User: The target is N-acetylmuramoyl-L-alanine amidase from Pseudomonadota.

Target sequence: SSVGIEIVNLGNSTGTWQPFTPGQIKMLIPLLRDIVQRNGVEPQNIVAHSDIAPQRKLDPGPLFPWHLLARQGLGRWYDEAVETAALAQLQTGPLPEASWFQQQLHRLGYDCPQDGQMTPATRRVIAAFQMHYRPSNYDGMPDAQTAAIMMAMK

Starting nanobody sequence: QVQLQESGGGSVQPGGSLTLSCAASGYTLSLNSTGWFRQAPGKENEGVAAISPYSGSTTYADSVKGRFTISRDNAKDTVYLRMNSLKPEDTAIYYCASIGLDRRDGGIKIYWGQGTQVTVSS

The two are predicted to dock like this:
Amino acid sequence: SSVGIEIVNLGNSTGTWQPFTPGQIKMLIPLLRDIVQRNGVEPQNIVAHSDIAPQRKLDPGPLFPWHLLARQGLGRWYDEAVETAALAQLQTGPLPEASWFQQQLHRLGYDCPQDGQMTPATRRVIAAFQMHYRPSNYDGMPDAQTAAIMMAMK
Amino acid sequence: QVQLQESGGGSVQPGGSLTLSCAASGYTLSLNSTGWFRQAPGKENEGVAAISPYSGSTTYADSVKGRFTISRDNAKDTVYLRMNSLKPEDTAIYYCASIGLDRRDGGIKIYWGQGTQVTVSS
Repeated sequence: SSVGIEIVNLGNSTGTWQPFTPGQIKMLIPLLRDIVQRNGVEPQNIVAHSDIAPQRKLDPGPLFPWHLLARQGLGRWYDEAVETAALAQLQTGPLPEASWFQQQLHRLGYDCPQDGQMTPATRRVIAAFQMHYRPSNYDGMPDAQTAAIMMAMK
Repeated sequence: QVQLQESGGGSVQPGGSLTLSCAASGYTLSLNSTGWFRQAPGKENEGVAAISPYSGSTTYADSVKGRFTISRDNAKDTVYLRMNSLKPEDTAIYYCASIGLDRRDGGIKIYWGQGTQVTVSS
């Protein structure tokens, strides 16, 4: 019972990501709450379209302000203190294996290969995760911060 | 093929009034939340007003409270933004947007119109 956010602009742009400003989000929050309440959806279960269809969809994209929504109880976010501690530990050793990333993505609800291989298909799922939780760099490459964020999500 | 179309924009003197309309094809506005957003030259896009389905609850940006009214005509499936006491600061492209859950695929969909220009100048 997750719902995805899909952004549709009829007759408008070339597929360039459009940022949502704080002023837009302030107006959208009560509308999103109304939608989840009327439809019996838990507010924390709002996810990106790319979180549920990472091989096919990229919306709403890396400029969508998931952290701001989560601060308002809409969607999930990671525990920043846990992430900081995990990152410090991960920077002193090797990264987890591909299978670990795949298992974490599966635990977090992503449709991710489980073959133990860092293939393009797996990197697309990592990129979807990064667009949601670490949009500063969503290249799909496994790194210590991405792993720390995954560890900091329950 | 959902399309939202704004109309009613134009030029007006300060203190004047305009009413914007939003209609849709391939989509029922009255079953979904609808909002008006605007972008003034050199400014960020901001929410102006929104109306929820069923209850008709409304929300307004502080800058327009008391001057703007959002309303819905269910028979025409049209959402309106009545703008009174217009100021030069209200000059912007105004966009209609609608937000709803598509139960067939479980997604929340946000549809945006093309925008209509409002110019308030002496």

Advisor: All structures and binding outcomes here are computed predictions, with no experimental measurements behind them.

User: The first step is I110→P in the binder's CDR3. I110 makes backbone hydrogen bonds with target E6 and V8 and rests against I7. True or false: the mutant is predicted to bind less well than the starting design.

Advisor: True, predicted binding is far weaker, and the start remains the running best. The mutant has no reliably modelled position on the target. Proline lacks an amide hydrogen and restricts the backbone, so it probably disrupts the strand-like pairing between CDR3 and the target.

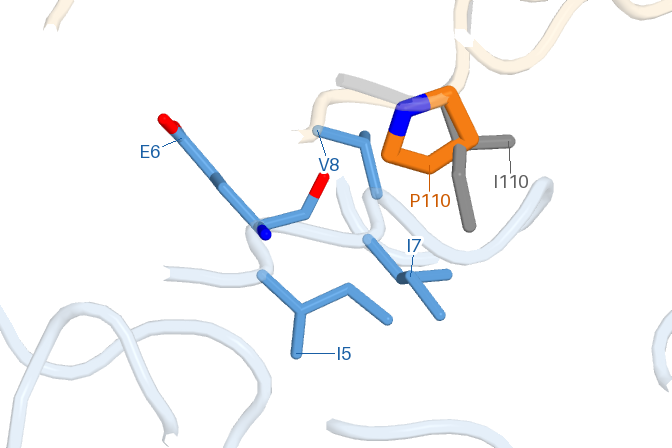
Binder I110→P, with the old side chain in gray, the new one in orange, and target I5, E6, I7 and V8 in blue. The close-ups each come from a single predicted structure, whose polar contacts are dashed; some don't hold up in repeat predictions, and the text doesn't count them.

User: Binder I99, in CDR3, lies against L28, L31 and I35 of a target helix. Does I99→W improve predicted affinity?

Advisor: No, predicted affinity drops sharply, so I99 stays. No convincing complex emerges. Tryptophan is hydrophobic like this helix face, but its double ring is probably too large for the space.

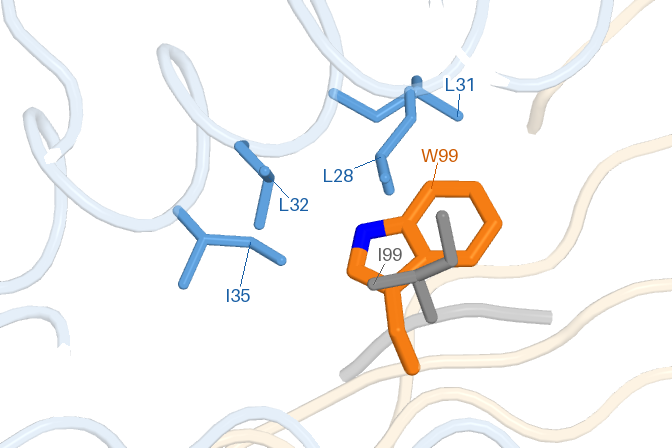
Binder I99→W beside target L28, L31, L32 and I35.

User: Binder S33, in CDR1, touches target L31. Is the S33→P variant expected to bind more tightly or more loosely than the running best?

Advisor: More tightly, by prediction, and it becomes the running best. P33 touches target L31, D34 and I35. Nearby, binder L31 and N32 gain hydrogen bonds to target R38, and binder S52 meets target D34, although binder I99 and I108 lose touch with target L28 and L32, respectively. Proline plausibly offers the helix a compact nonpolar surface while holding CDR1 in a useful shape.

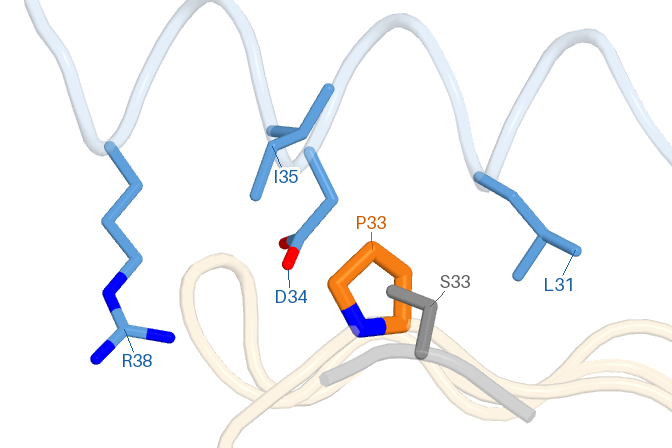
Binder S33→P with target L31, D34, I35 and R38.

User: Binder I108, in CDR3, contacts target V3, I5 and I35 and pairs with the backbone of G4 and E6. Would I108→P outcompete the running best?

Advisor: No, it is predicted to lose by a wide margin and is dropped. P108 retains only the I5 contact and the E6 bond. Binder I110 also loses its bond to target E6, and binder S55 and L101 lose links to target D34 and N39. Proline's missing amide hydrogen probably loosens the strand pairing, and its ring covers less hydrophobic surface.

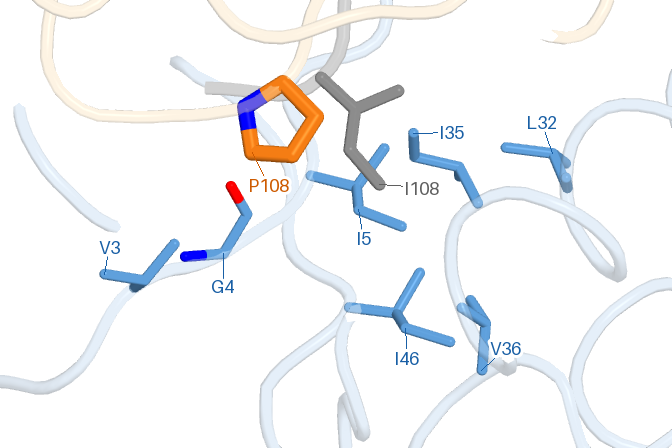
Binder I108→P among target V3, G4, I5, L32 and I35.

User: Binder G100, in CDR3, only grazes target I35. True or false: G100→S weakens predicted binding relative to the running best.

Advisor: False; it is predicted to bind about as well, and G100 stays. Serine also just brushes I35, while binder I108 picks up target I46. There seems to be room for a small side chain, but little for it to do.

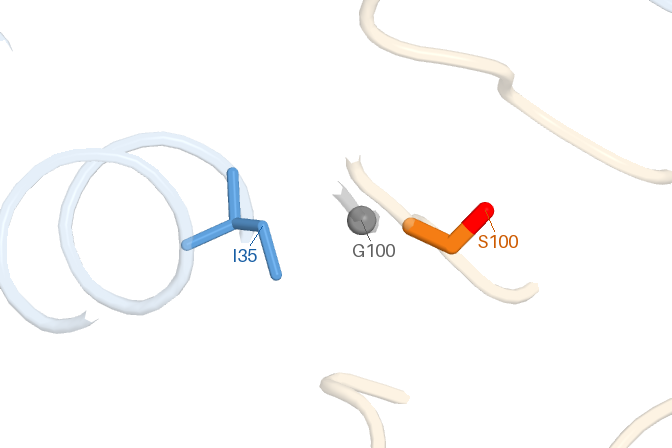
Binder G100→S next to target I35.

User: Binder G35, in CDR1, has only faint contact with target L31. Does G35→L improve predicted affinity?

Advisor: No, computed affinity falls steeply, and the mutation is discarded. The leucine reaches target M27, L28 and L31, but binder L31 and N32 lose their bonds to target R38, and binder P33 leaves target D34. The added bulk probably displaces CDR1, costing more than the new packing returns.

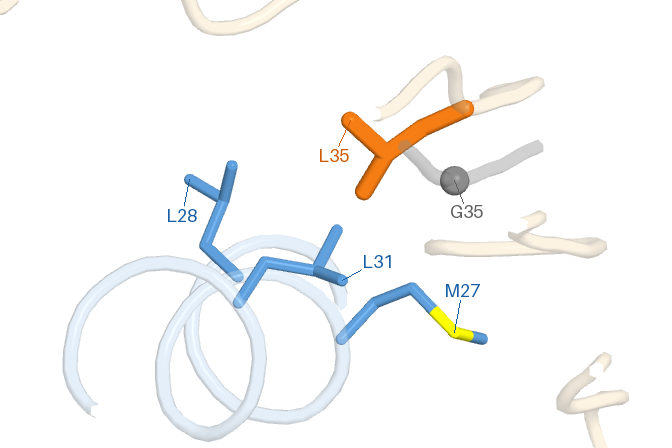
Binder G35→L facing target M27, L28 and L31.

User: Binder G107, in CDR3, skims target V3 and G4. Does G107→A make modelled binding tighter or looser?

Advisor: Neither; modelled binding is about the same, so the running best stands. Alanine touches target E6. Glycine's flexibility appears unnecessary here, though a methyl group brings no clear benefit.

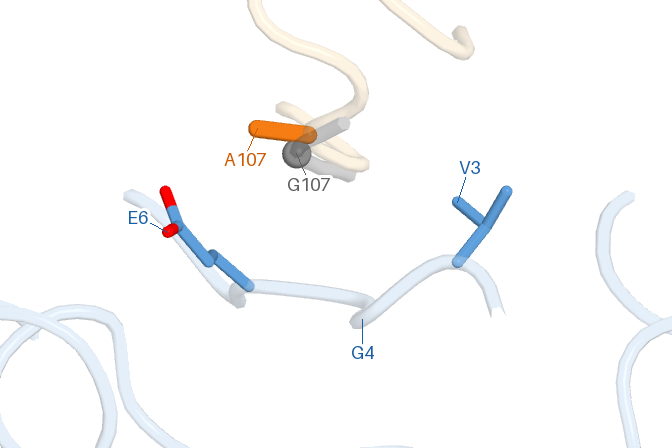
Binder G107→A near target V3, G4 and E6.

User: This step combines I99→L, G106→R and G107→I in CDR3. Binder I99 contacts target L31, L32 and I35, while both glycines hardly reach target V3 and G4. Would this variant outcompete the running best?

Advisor: Yes, it is predicted to, and all three mutations carry forward. L99 keeps the same helix contacts. R106 hydrogen-bonds to the backbone of target S2 and pairs its own backbone with G4, while I107 lies against target G4, E6 and H49. Binder T59 gains target P30, and binder S55 loses a bond to target D34. Replacing two flexible glycines may extend and steady the paired strand, but no single mutation can take the credit.

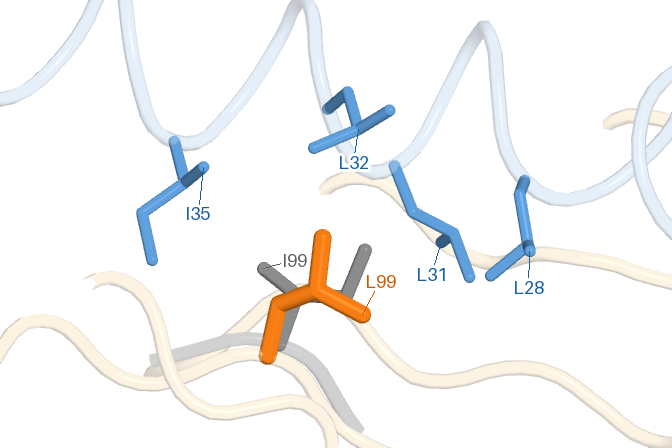
Binder I99→L against target L28, L31, L32 and I35.

User: Next come Y54→K, I108→R and Y111→K. Binder Y54, in CDR2, bonds through its backbone to target D34 and touches Q37 and R38. Binder I108 contacts target V3, L32 and I35 and pairs with G4 and E6, and Y111, also in CDR3, touches target V8. True or false: this variant is predicted to bind less well than the running best.

Advisor: True, predicted binding is much weaker, and none is kept. K54 scarcely reaches target R38, and K111 has no stable contact. R108 keeps the backbone pairing but loses target L32 and sits near the positive R38. Binder K109 gains a salt bridge to target E6, while other contacts with D34 and N39 disappear. Charge repulsion and lost aromatic packing could both contribute.

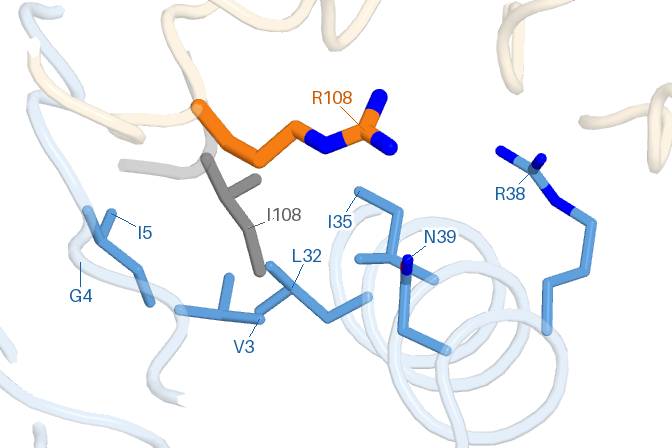
Binder I108→R amid target V3, G4, L32, I35 and R38.

User: Binder S55, in CDR2, makes a backbone hydrogen bond to target D34. Does S55→T improve predicted affinity?

Advisor: No, predicted affinity is steady, and S55 stays. Threonine keeps that bond and adds further hydrogen bonding and packing with D34. These may bring little because polar groups must give up water to bond with each other.

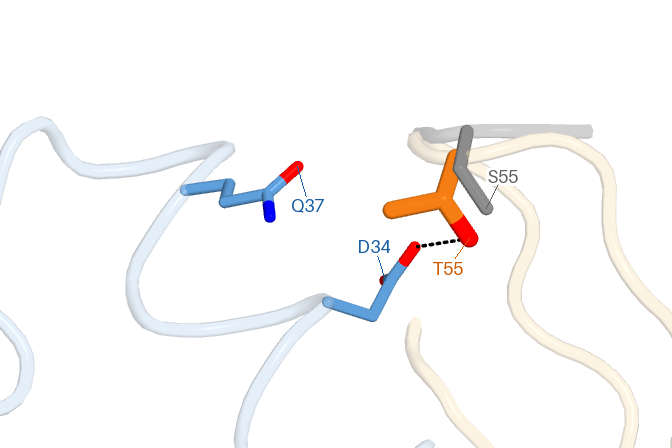
Binder S55→T beside target D34 and Q37.

User: Consider P53→N, L101→N and R106→H. Binder P53, in CDR2, grazes target D34. In CDR3, L101 touches target N39, and R106 bonds to the backbone of target S2 and G4. Is predicted binding tighter or looser than for the running best?

Advisor: Looser, in the prediction, so the set is dropped. N53 gains a backbone bond to target D34, and N101 bonds to target R38 and N39, but H106 only skims the target strand. Binder S55, R103 and I110 lose interactions with target D34, N39 and I7, respectively. Weaker strand pairing may outweigh the new bonds, though the three effects cannot be separated.

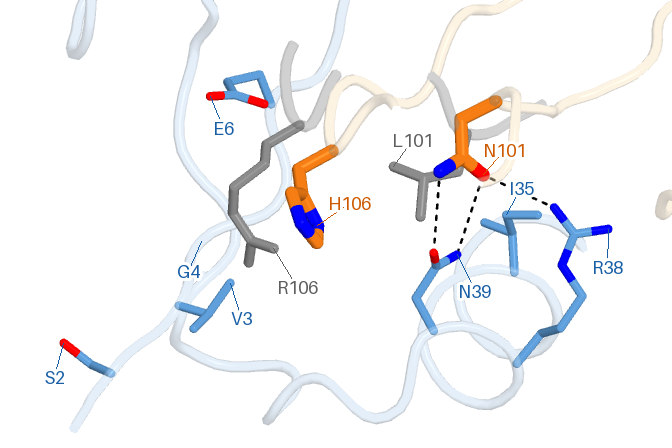
Binder R106→H and L101→N with target S2, G4, R38 and N39.

User: Binder P33 sits against target L31, D34 and I35. Would P33→K outcompete the running best?

Advisor: No, it is expected to lose heavily, and P33 stays. No dependable binding arrangement is found. Although lysine could in principle pair with D34, it probably fits poorly against L31 and I35, and it removes proline's restraint on the loop.

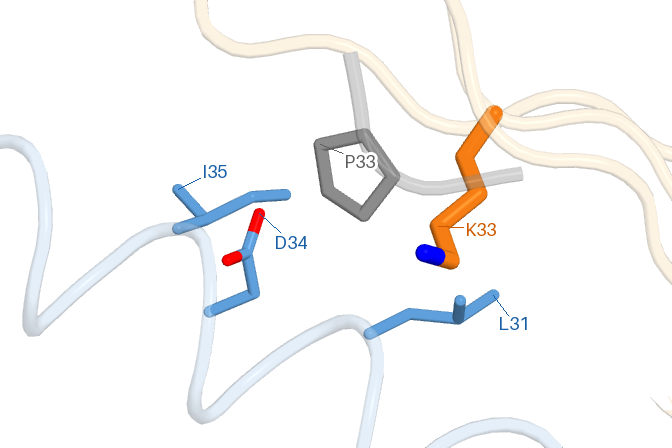
Binder P33→K at target L31, D34 and I35.

User: Binder I108 nestles against target V3, L32 and I35, pairing with G4 and E6. True or false: with I108→K alone, predicted binding falls below that of the running best.

Advisor: True, it is predicted to bind far less well, so I108 is retained. The complex cannot be modelled with confidence. Together with the proline and arginine variants, this suggests that the position needs both a backbone able to pair and a hydrophobic side chain between the target's strand and helix.

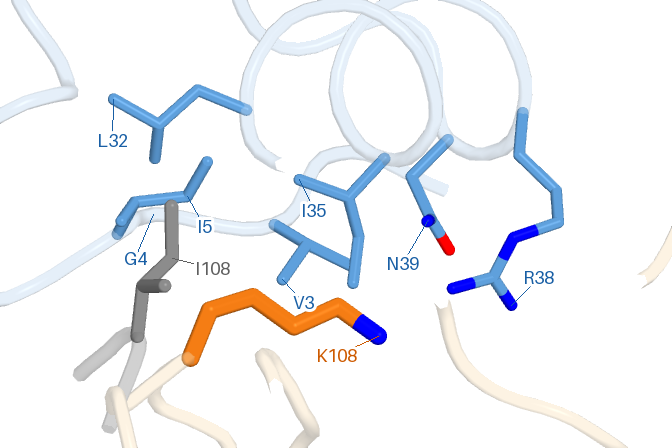
Binder I108→K among target V3, I5, L32, I35 and R38.

User: This step makes L31→A, Y54→F and S55→I. Binder L31, in CDR1, bonds through its backbone to target R38. Binder Y54 and S55 do likewise to target D34, with the tyrosine also touching Q37 and R38. Does predicted affinity improve?

Advisor: No, predicted affinity holds level, and the running best is unchanged. All those backbone bonds persist, F54 keeps the tyrosine's contacts, and I55 adds packing with target R33, D34 and Q37. The leucine side chain and tyrosine hydroxyl seem dispensable, although gains and losses could be cancelling.

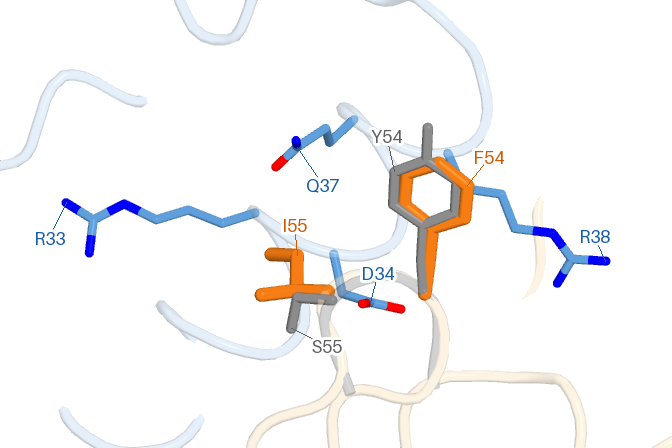
Binder Y54→F and S55→I along target R33, D34, Q37 and R38.

User: Binder P33 contacts target L31, D34 and I35. With P33→I, is modelled binding tighter or looser?

Advisor: Modelled binding is far looser, so proline remains. Isoleucine touches the same residues, yet binder L31 loses its bond to target R38, and binder A50 and S52 lose target M27 and D34. Hydrophobicity alone appears insufficient; proline's compact shape and fixed backbone probably position its neighbours.

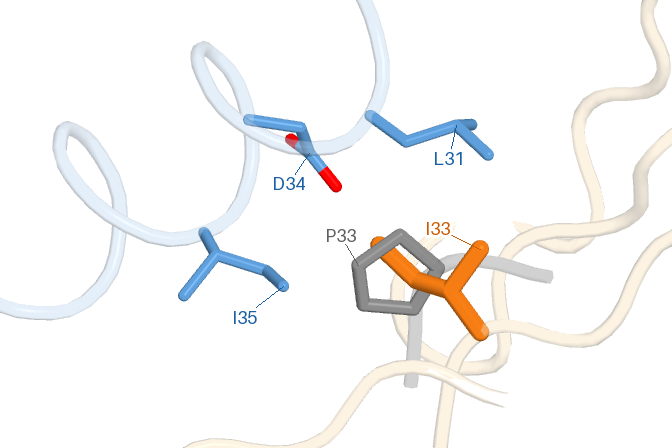
Binder P33→I against target L31, D34 and I35.

User: The backbone of binder L31 hydrogen-bonds to target R38. Would L31→K outcompete the running best?

Advisor: Yes, the prediction is that it would, and it becomes the running best. K31 makes the same backbone bond, so the contacts do not explain the gain. Lysine may simply suit a water-facing position better than leucine.

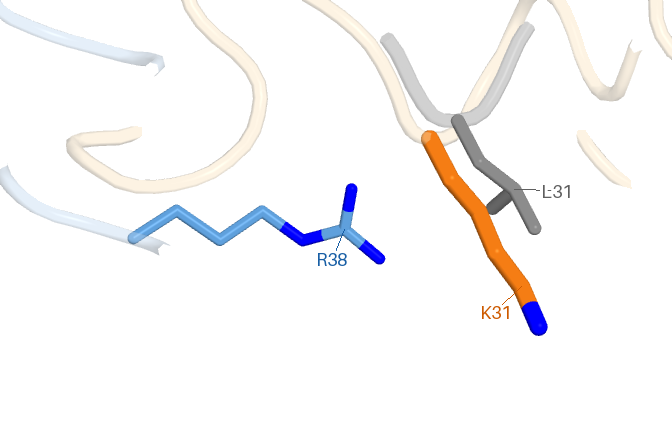
Binder L31→K near target R38.

User: Now take P53→V, S55→T and G100→S. Binder P53 brushes target D34, binder S55 has a backbone bond to it, and binder G100 grazes target I35. True or false: the variant is predicted to bind less well than the running best.

Advisor: True, predicted binding weakens, and the set is left behind. V53 bonds through its backbone to target D34 and touches R38, T55 has no stable contact, and S100 still grazes target I35. Contacts shift elsewhere: binder I110 gains a bond to target E6, while binder Y95 and L99 lose target L10 and I7. S55→T and G100→S are each neutral in earlier designs, which casts suspicion on P53→V, but the combination could also be responsible.

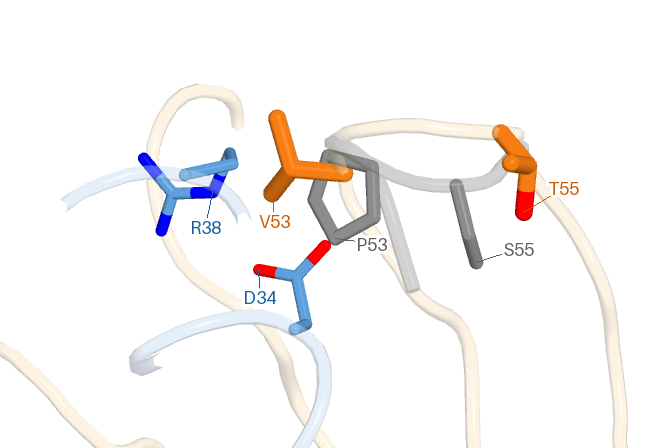
Binder P53→V and S55→T beside target D34 and R38.

User: Binder Y54 rests on target Q37 and R38, with a backbone bond to D34. Does Y54→W improve predicted affinity?

Advisor: No, predicted affinity drops, and Y54 stays. Tryptophan keeps only the R38 contact. Among other shifts, binder S55 loses its backbone bond to target D34, and binder S52 trades packing there for a hydrogen bond. The larger ring probably unsettles the fit of CDR2 along the helix.

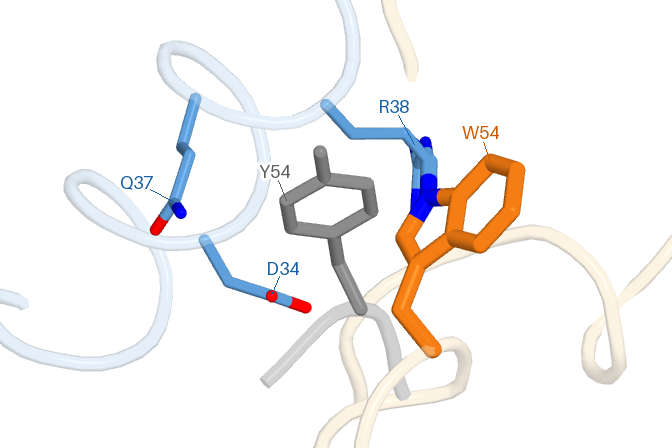
Binder Y54→W with target D34, Q37 and R38.

User: Which design is best overall?

Advisor: The one carrying L31→K, S33→P, I99→L, G106→R and G107→I. It is predicted to bind far better than the start, with a confidently modelled interface.

Final sequence: QVQLQESGGGSVQPGGSLTLSCAASGYTLSKNPTGWFRQAPGKENEGVAAISPYSGSTTYADSVKGRFTISRDNAKDTVYLRMNSLKPEDTAIYYCASLGLDRRDRIIKIYWGQGTQVTVSS

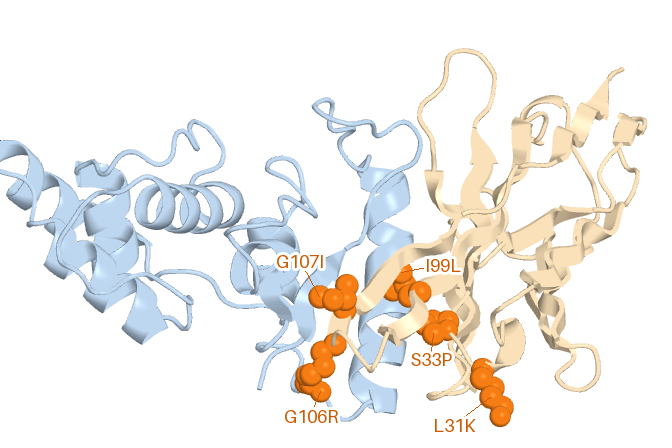
The whole final complex, with the target in pale blue, the binder in pale orange, and side chains that differ from the start as orange spheres.

User: What does this target want from a binder?

Advisor: The predictions favor a CDR3 that runs along the target strand, with binder R106 and I108 pairing with the backbone at G4 and E6. They also favor aliphatic side chains over the strand and neighbouring helix: binder I108 on target V3, I5, I7 and I35, binder I110 on target I7 and V8, and leucine or isoleucine at binder 99 on the helix face around L31 and I35.

Along that helix, the preferred binder residues are proline at 33, lysine at 31 and a tyrosine-sized ring at 54, with CDR1 hydrogen-bonding to target R38 and CDR2 to target D34. Binder framework residues F37, N45 and G47 hold the region around target G23 and Q24, though no step tests them.

The predictions argue against proline at binder 108 or 110, positive charge at 108, lysine or isoleucine at 33, leucine at 35, and tryptophan at 54 or 99. Extra contacts, as at binder 55, need not improve predicted binding, and they tend to cost more than they return when they disturb the loops' existing hydrogen bonds.